Building a nanobody interface around a helix glutamate

A glutamate on an exposed helix gives this site its character: it is negatively charged, yet its neighbours are largely apolar, and a binder must satisfy both. The target is L-2-amino-thiazoline-4-carboxylic acid hydrolase from Desulfovibrionaceae, in a sequence that may be only one domain of the protein. The binder is a nanobody, a single antibody domain that reaches its target mainly through three loops, CDR1 to CDR3. Every structure here is a model, and whether a substitution strengthens, weakens or preserves binding is likewise a computed judgement, not a laboratory measurement.

Target sequence: MKEQPVSQLTRRCIEAELYGQLYETITEKLGKEAALEIIAENLRKTAFQAGQEFAALAQEKSLAHFATVVEIWKKGDAIEVADISIDGNTLSIEVVRCMYQESYRKMGLPEELCRMLSCSRDEPFAKGYSRKIRMERLTTLADGGNHCPFIFHWD

Starting nanobody sequence: EVQLVESGGGLVQPGGSLRLSCAASDYNFGSLILGWYRQAPGKGREFVAAIYTDGLKLYADSVKGRFTISRDNSKNTVYLQMNSLRAEDTAVYYCAAVDVDLGGREYWGQGTQVTVSS

In silico complex, binder last:
Amino acid sequence: MKEQPVSQLTRRCIEAELYGQLYETITEKLGKEAALEIIAENLRKTAFQAGQEFAALAQEKSLAHFATVVEIWKKGDAIEVADISIDGNTLSIEVVRCMYQESYRKMGLPEELCRMLSCSRDEPFAKGYSRKIRMERLTTLADGGNHCPFIFHWD
Amino acid sequence: EVQLVESGGGLVQPGGSLRLSCAASDYNFGSLILGWYRQAPGKGREFVAAIYTDGLKLYADSVKGRFTISRDNSKNTVYLQMNSLRAEDTAVYYCAAVDVDLGGREYWGQGTQVTVSS
């Protein structure tokens, strides 16, 4: 994450077009279940690595530095954050609008892929940042909720 | 590379107030998330407050209602207004910046001492 010449939203939409094409091809060859598993594994691995790269930019890992990733997520009005708070070893982020999942749906991607691309990166990213972080998120906008309440615990 | 210079520390009685300043030199200040940390003797560094590029603010529970972070982008300066100071607020206070245009790169000031004592 040294330099980003395009917005995070734009980058994710470019990637999603390719994932949609791969999803179709792998489904034809190996079936839908295998396609989703292969793409999910790729997303988990790349998100974990991105978390490690983000951590390397801090002099010392912390929830406060970790939370700053939300500014990268927000660029270009890609998400709307209603609240951020740190309470002891707990970081809460309240997301009330997400252009990532809206954009994937407008591209016509299968719904199961939209949900995966929207929401499956966050926990691996947090684990890549620090193994001491555990994520909870009881509902998401991608699953029809009216918000994404992220809770990160530093154990 | 951003340089951060803190000022405004000192000795104050319990219940008193201080205002810390941190000037950021030679940089696009609008791309920075700015914050304050503190380190008491023999303890690890503790998050105090942060202010994001859009003005969103975070505070540690131990300082909520007593401390206020603010920024003045025209002066490339972040402030920490500390009210109702207590002995446990005694620490070296550090200014920190996270450059979101550089993907989250973090920079630190040299620190300024705050001592709350009778």

Residues are numbered sequentially along each chain, so antibody numbering schemes do not apply. The glutamate is the target's Glu71. In the starting model, binder residues Ile33, Tyr52 and Val100 pack on it, while binder Asp54 sits close by with the same charge and forms a salt bridge with target Lys74. Further along, binder Leu56 and Leu58 cover a strand at target Ile84 and Ile86, and CDR3 reaches target Leu57, Gln59 and His65. Each step below alters the current lead, which at first is this starting design.

The first step combines Y52K, V98Y and G104L. In the lead, Tyr52 packs on target Thr68, Val70, Glu71 and Ile84, Val98 packs on His65 and Thr68, and the backbone of Gly104 hydrogen-bonds to His65. Under this trio, predicted affinity for the target goes down sharply. The model does not settle on a reliable interface, so no new contacts can be read and the three effects cannot be separated. The lead is unchanged.

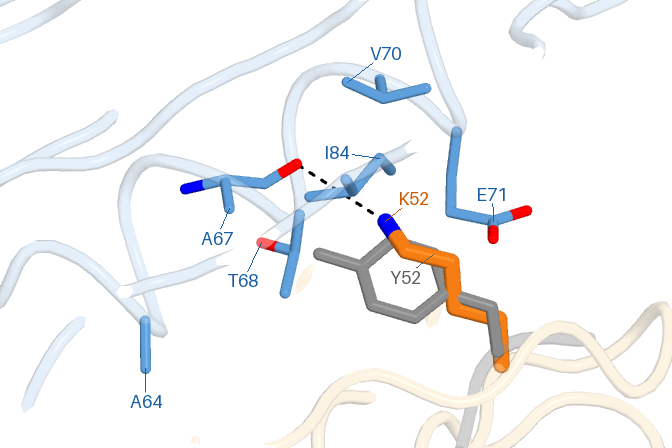
Close-up of Y52K, with the old side chain gray, the new one orange and target residues Ala64, Ala67, Thr68, Val70, Glu71 and Ile84 blue. Here and below, any dashes link polar atoms that lie close in one sampled model; the description keeps to bonds found in a majority of the models.

The next step is Y52T alone, at the same CDR2 tyrosine. Its predicted effect on the binder's hold on the target: much looser. Again no dependable interface emerges. Threonine is far smaller than tyrosine and has no aromatic ring, so it probably cannot cover the same surface. Tyr52 stays.

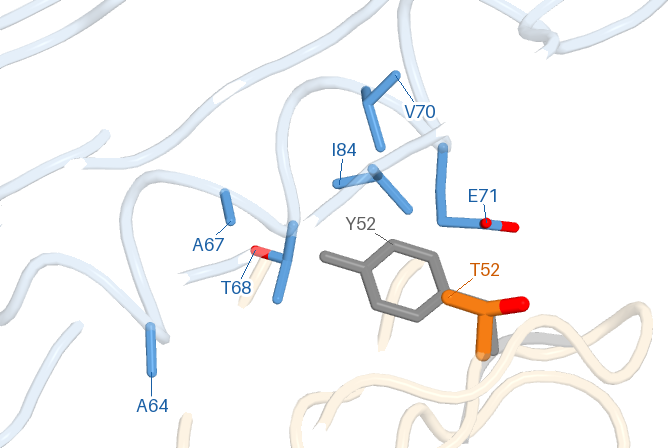
Close-up of Y52T, with target residues Ala64, Ala67, Thr68, Val70, Glu71 and Ile84.

G103I turns to CDR3, where Gly103 only grazes target Phe54, Leu57 and Ile72. Once the G103I variant is adopted, the binder is predicted to bind the target more loosely. Ile103 makes the same slight contacts. Nearby, Arg105 loses its packing on Leu57 and Glu106 its backbone pairing with that residue, although the backbone of Thr53 gains a hydrogen bond to Glu71. Glycine allows backbone shapes that bulkier residues resist, so the side chain may disturb the loop. The lead keeps Gly103.

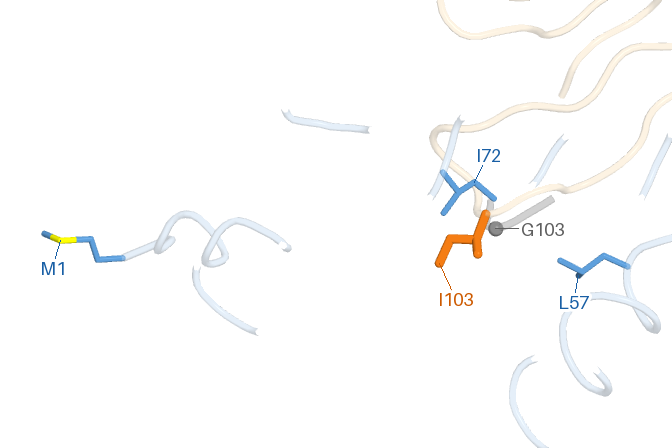
Close-up of G103I, with target residues Met1, Leu57 and Ile72.

Y52F, D54Y and L102I come together next. Tyr52 has the contacts already described, Asp54 pairs with target Lys74 while crowding Glu71, and Leu102 lies at the margin near target Lys2 and Leu57. The variant's predicted affinity is far lower than that of the current lead. Yet Phe52 still packs on Thr68, Glu71 and Ile84, and Tyr54 packs on Glu71 and Lys74. Ile102 remains marginal, and Tyr37 loses its packing on Ala64. These contacts do not explain so large a drop, nor say which substitution is responsible. The lead stands.

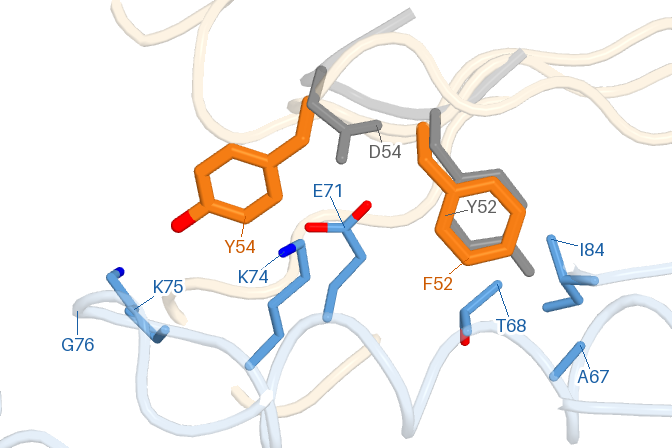
Close-up of Y52F and D54Y, with target residues Ala67, Thr68, Glu71, Lys74, Lys75, Gly76 and Ile84.

G103A tests the smallest possible side chain at the CDR3 glycine, which has only marginal contacts of its own. Under G103A, predicted affinity for the target goes down. Ala103 touches the same residues just as lightly, but Arg105 again loses Leu57, and framework residues Tyr37 and Phe47 lose packing on Ala64 and Ile86 respectively. Even one added methyl group may be unwelcome in this loop. Gly103 is retained.

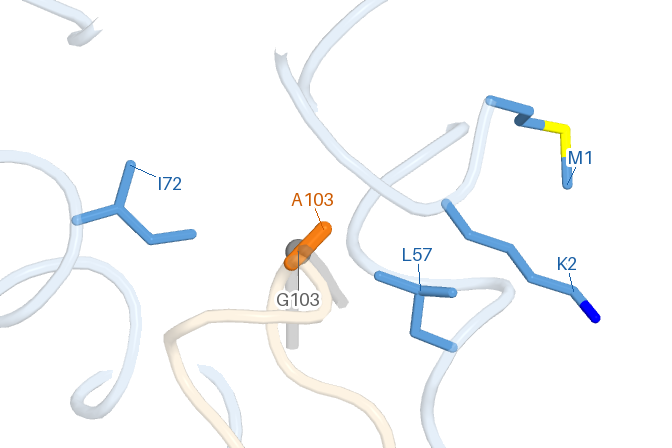
Close-up of G103A, with target residues Met1, Lys2, Leu57 and Ile72.

Y52W replaces the CDR2 tyrosine with a larger aromatic residue. Its predicted effect on the binder's hold on the target: looser. Trp52 packs on Ala67, Thr68, Glu71 and Ile84, giving up Val70 but otherwise covering much the same ground. The contacts alone do not account for the loss. Tyr52 remains in the lead.

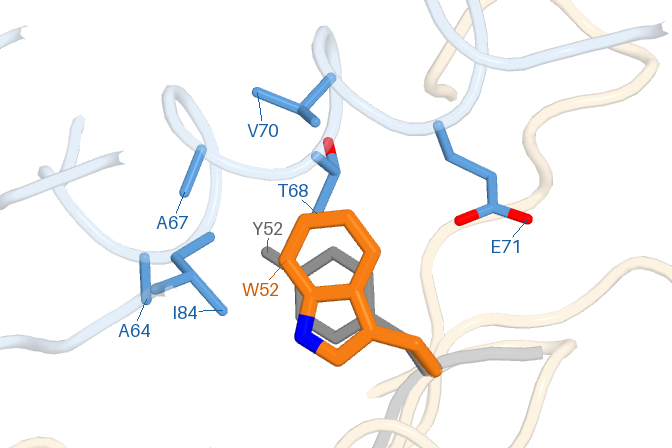
Close-up of Y52W, with target residues Ala64, Ala67, Thr68, Val70, Glu71 and Ile84.

L58F moves to the end of CDR2, where Leu58 packs on target Ile84 and Ile86. Once L58F is adopted, the binder is predicted to bind the target more tightly. Phe58 packs on the same two isoleucines, and the backbone of Thr53 now hydrogen-bonds to Glu71. The larger apolar ring may cover the strand more fully. This variant becomes the current lead.

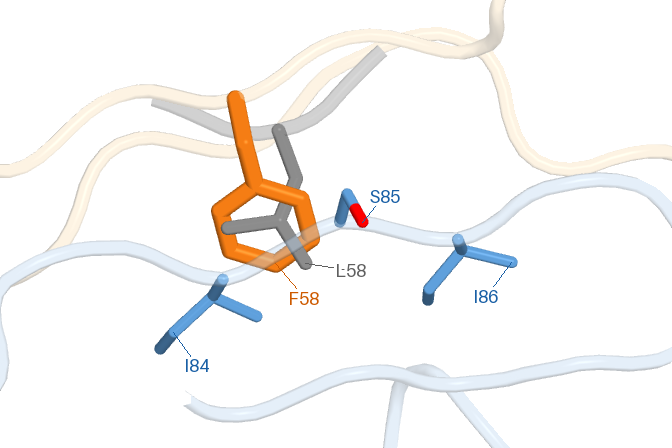
Close-up of L58F, with target residues Ile84, Ser85 and Ile86.

Y52L, G103M and R105Y are now tried together. In the new lead, the Tyr52 side chain hydrogen-bonds to the backbone of Ala67 and Thr68 and packs on Thr68, Glu71 and Ile84. Gly103 is marginal, and Arg105 packs on Leu57. The variant's predicted affinity is lower than that of the lead. Leu52 packs only on Glu71, Met103 gains Ile72, Tyr105 keeps Leu57, and Val98 loses His65. Leucine has no hydroxyl group, so the hydrogen bonds of Tyr52 cannot survive, a plausible part of the cost. None of the three is kept.

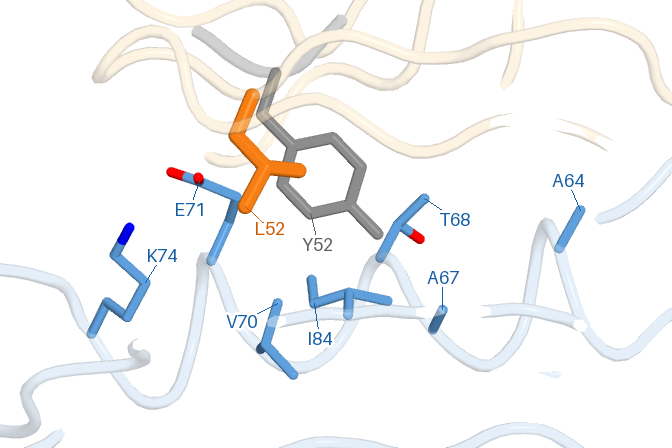
Close-up of Y52L, with target residues Ala64, Ala67, Thr68, Val70, Glu71, Lys74 and Ile84.

I33Y addresses CDR1, where Ile33 packs on target Thr68 and Glu71. Under I33Y, predicted affinity for the target goes down. Tyr33 packs on the same pair, and Leu56 gains Val81, while Asp54 no longer crowds Glu71. Against that, Tyr52 loses its packing on Thr68 and Val98 its packing on His65. The bulkier tyrosine may be displacing its neighbours. The lead keeps Ile33.

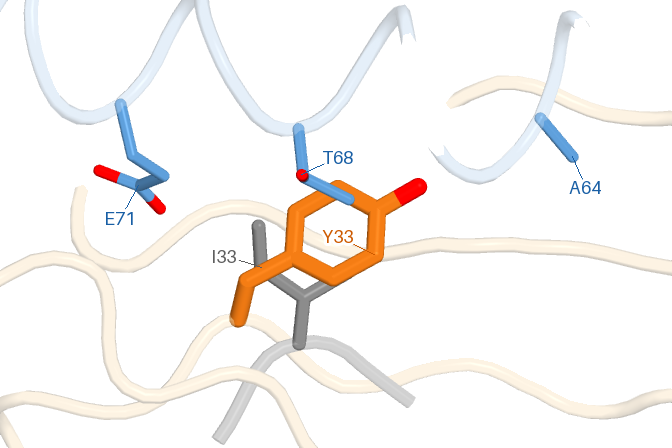
Close-up of I33Y, with target residues Ala64, Thr68 and Glu71.

E106L changes a CDR3 residue that pairs backbone to backbone with Leu57, packs on Ala58 and His65, and uses its side chain to hydrogen-bond to the backbone of Gln59. The predicted effect on the binder's hold on the target: much looser. Leu106 keeps the backbone pairing and the packing but loses the bond to Gln59, which an apolar side chain cannot make. That is a likely cost in this setting. Glu106 stays for now.

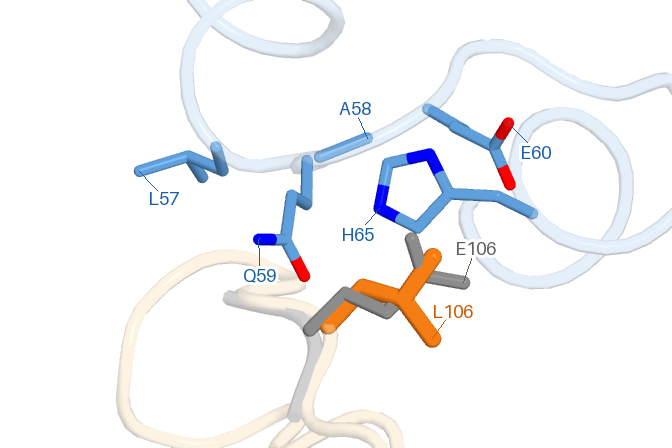
Close-up of E106L, with target residues Leu57, Ala58, Gln59, Glu60 and His65.

I33Y returns alongside F58L and E106M, at three positions whose contacts are those just described. Once the trio is adopted, the binder is predicted to bind the target more tightly. Tyr33 packs on Thr68 and Glu71, and Leu58 packs on Ile84, Ser85 and Ile86. Met106 only brushes His65 and Thr68, abandoning the contacts of Glu106. Elsewhere, Leu56 gains Val81, and the side chains of Asp61 and Lys64 hydrogen-bond to the backbone of Gly88 and Ile86. Tyr37 loses Ala64, and Tyr52 loses its packing on Thr68. Since I33Y alone was unfavorable, its effect appears to depend on context, but the gain cannot be assigned to any one substitution. All three enter the lead.

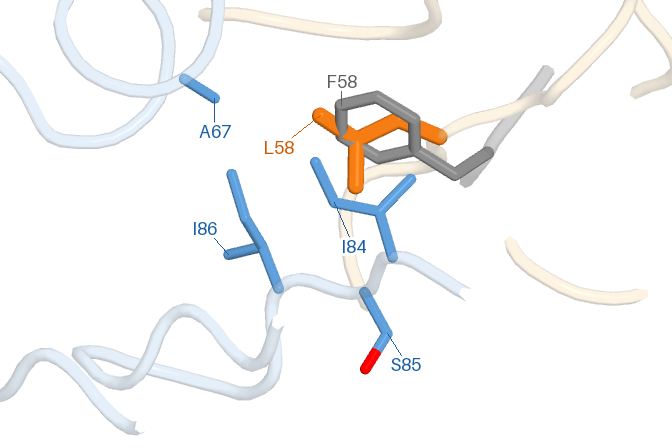
Close-up of F58L, with target residues Ala67, Ile84, Ser85 and Ile86.

Y33G, L56R and V98M form the next combination. Tyr33 packs on Thr68 and Glu71, Leu56 on Val81 and Ile84, and Val98 now only skims Thr68. The variant's predicted affinity is far lower than that of the lead. Its interface is too uncertain to interpret, though glycine leaves nothing at position 33 to pack on the helix. The lead is unchanged.

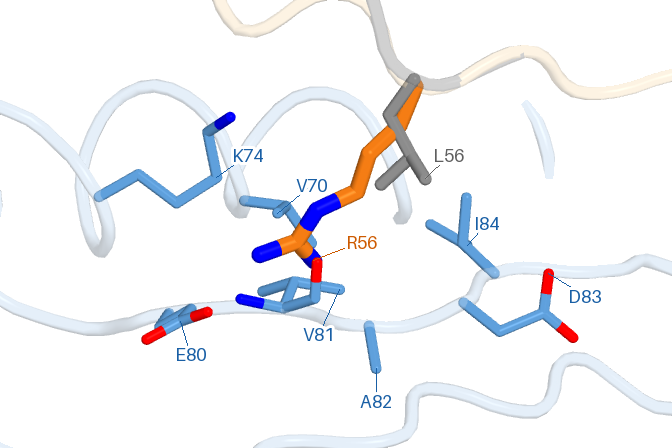
Close-up of L56R, with the variant laid onto the earlier design's pose and target residues Val70, Lys74, Glu80, Val81, Ala82, Asp83 and Ile84.

L56F is tested alone at the CDR2 leucine that packs on Val81 and Ile84. Under L56F, predicted affinity for the target goes down sharply. Phe56 packs on Ala82, Asp83 and Ile84, and Met106 gains His65, so the contacts offer no clear reason for the loss. Leu56 is kept.

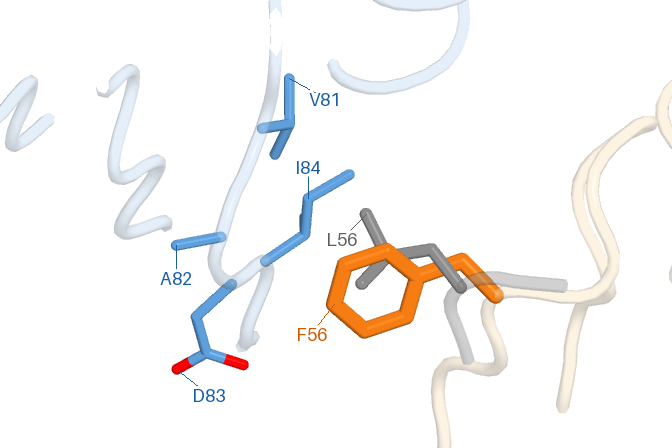
Close-up of L56F, with target residues Val81, Ala82, Asp83 and Ile84.

G30S, L56R and V98A follow. Gly30 has no steady contact with the target, Leu56 packs on Val81 and Ile84, and Val98 is marginal. The predicted effect on the binder's hold on the target: much looser. No trustworthy arrangement of the interface results, so the contacts cannot show which substitution does the harm. All three are set aside.

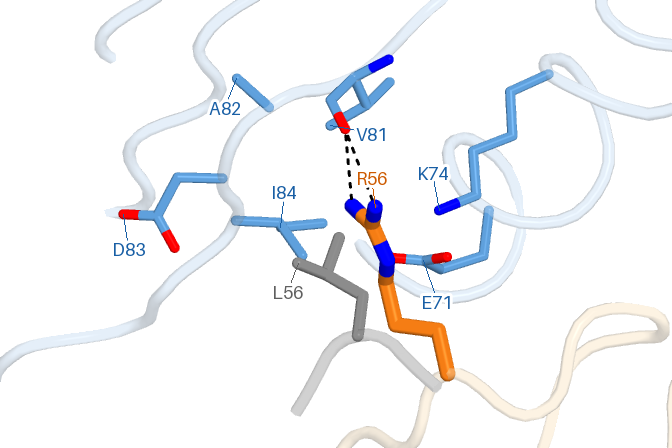
Close-up of L56R, with target residues Glu71, Lys74, Val81, Ala82, Asp83 and Ile84.

Y33I, L56R and V98T revisit the same region, where the lead's contacts are as before. Once this trio is adopted, the binder is predicted to bind the target more loosely. Ile33 still packs on Thr68 and Glu71, and Thr98 packs on Thr68. Arg56 packs on Ile84 and its side chain hydrogen-bonds to the backbone of Val81, but it also sits near Lys74. Two positive charges so close probably repel. Tyr52 also loses its hydrogen bond to Ala67. The lead does not change.

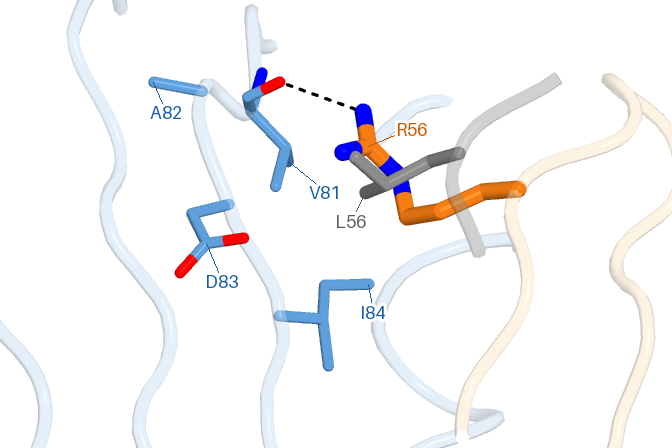
Close-up of L56R, with target residues Val81, Ala82, Asp83 and Ile84.

D54W, L56F and L102G are combined next. Asp54 holds its salt bridge with Lys74, Leu56 packs on Val81 and Ile84, and Leu102 hovers near target Met1 and Glu3. The variant's affinity is predicted to be higher than that of the lead. Trp54 packs on Val70, Glu71, Lys74 and Ile84, Phe56 packs on Asp83 and Ile84, and Gly102 touches nothing steadily. The hydrogen bonds from Asp61 and Lys64 disappear. Tryptophan's broad aromatic surface may outweigh the lost salt bridge, but the three changes were not separated. Together they define the new lead.

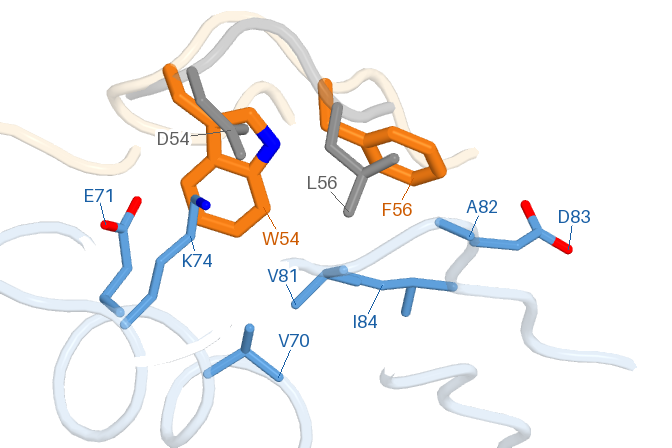
Close-up of L56F and D54W, with target residues Val70, Glu71, Lys74, Val81, Ala82, Asp83 and Ile84.

M106L exchanges one apolar CDR3 residue for another, where Met106 only brushes Leu57 and His65. Under M106L, predicted affinity for the target holds steady. Leu106 packs on Ala58 instead. The two side chains are similar in size and polarity, which may be why little changes. Met106 stays in the lead.

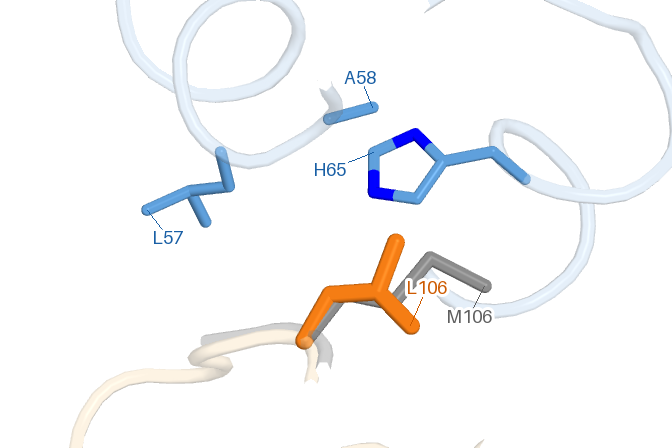
Close-up of M106L, with target residues Leu57, Ala58 and His65.

The overall best design is therefore the one that adopted D54W, L56F and L102G. Relative to the start it carries I33Y, D54W, L56F, L102G and E106M, with Leu58 restored, and its predicted affinity is far higher.

Final nanobody sequence: EVQLVESGGGLVQPGGSLRLSCAASDYNFGSLYLGWYRQAPGKGREFVAAIYTWGFKLYADSVKGRFTISRDNSKNTVYLQMNSLRAEDTAVYYCAAVDVDGGGRMYWGQGTQVTVSS

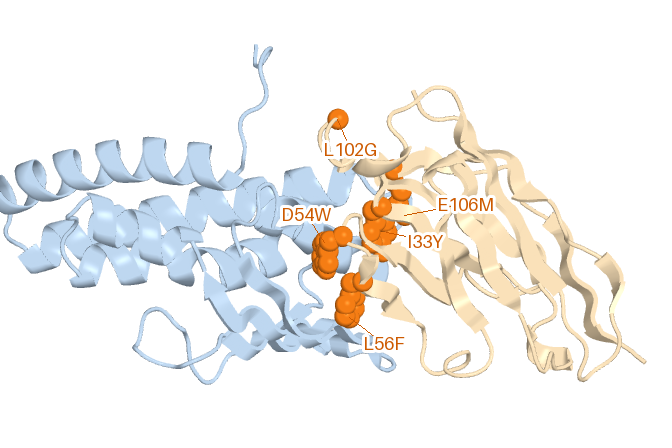
The whole final complex, with the target pale blue, the binder pale orange and the side chains that differ from the start shown as orange spheres.

What this target wants, as far as the predictions go, is an aromatic and apolar CDR2 laid across the helix around Glu71 and the strand around Ile84. Position 52 favors tyrosine: every replacement tried there lost, with threonine and tryptophan doing so on their own. Position 54 can exchange its salt bridge for the broad packing of tryptophan, though that gain came in company, and a tyrosine there belonged to a losing combination. Position 56 favors an apolar side chain. Phenylalanine failed alone but succeeded beside Trp54 and Gly102, while arginine appeared only in losing combinations. Position 58 accepts leucine or phenylalanine, depending on its surroundings.

In CDR1, tyrosine at position 33 is favored only in the right context. In CDR3, Gly103 is best left alone, since even alanine weakened the predicted binding. Position 106 tolerates methionine or leucine in the later design, although leucine was costly in an earlier one. Replacements for Val98 appeared only in losing combinations, so its own role stays open. The predictions favor avoiding added positive charge near Lys74 and side chains at Gly103, and retesting a failed substitution once its neighbours have changed.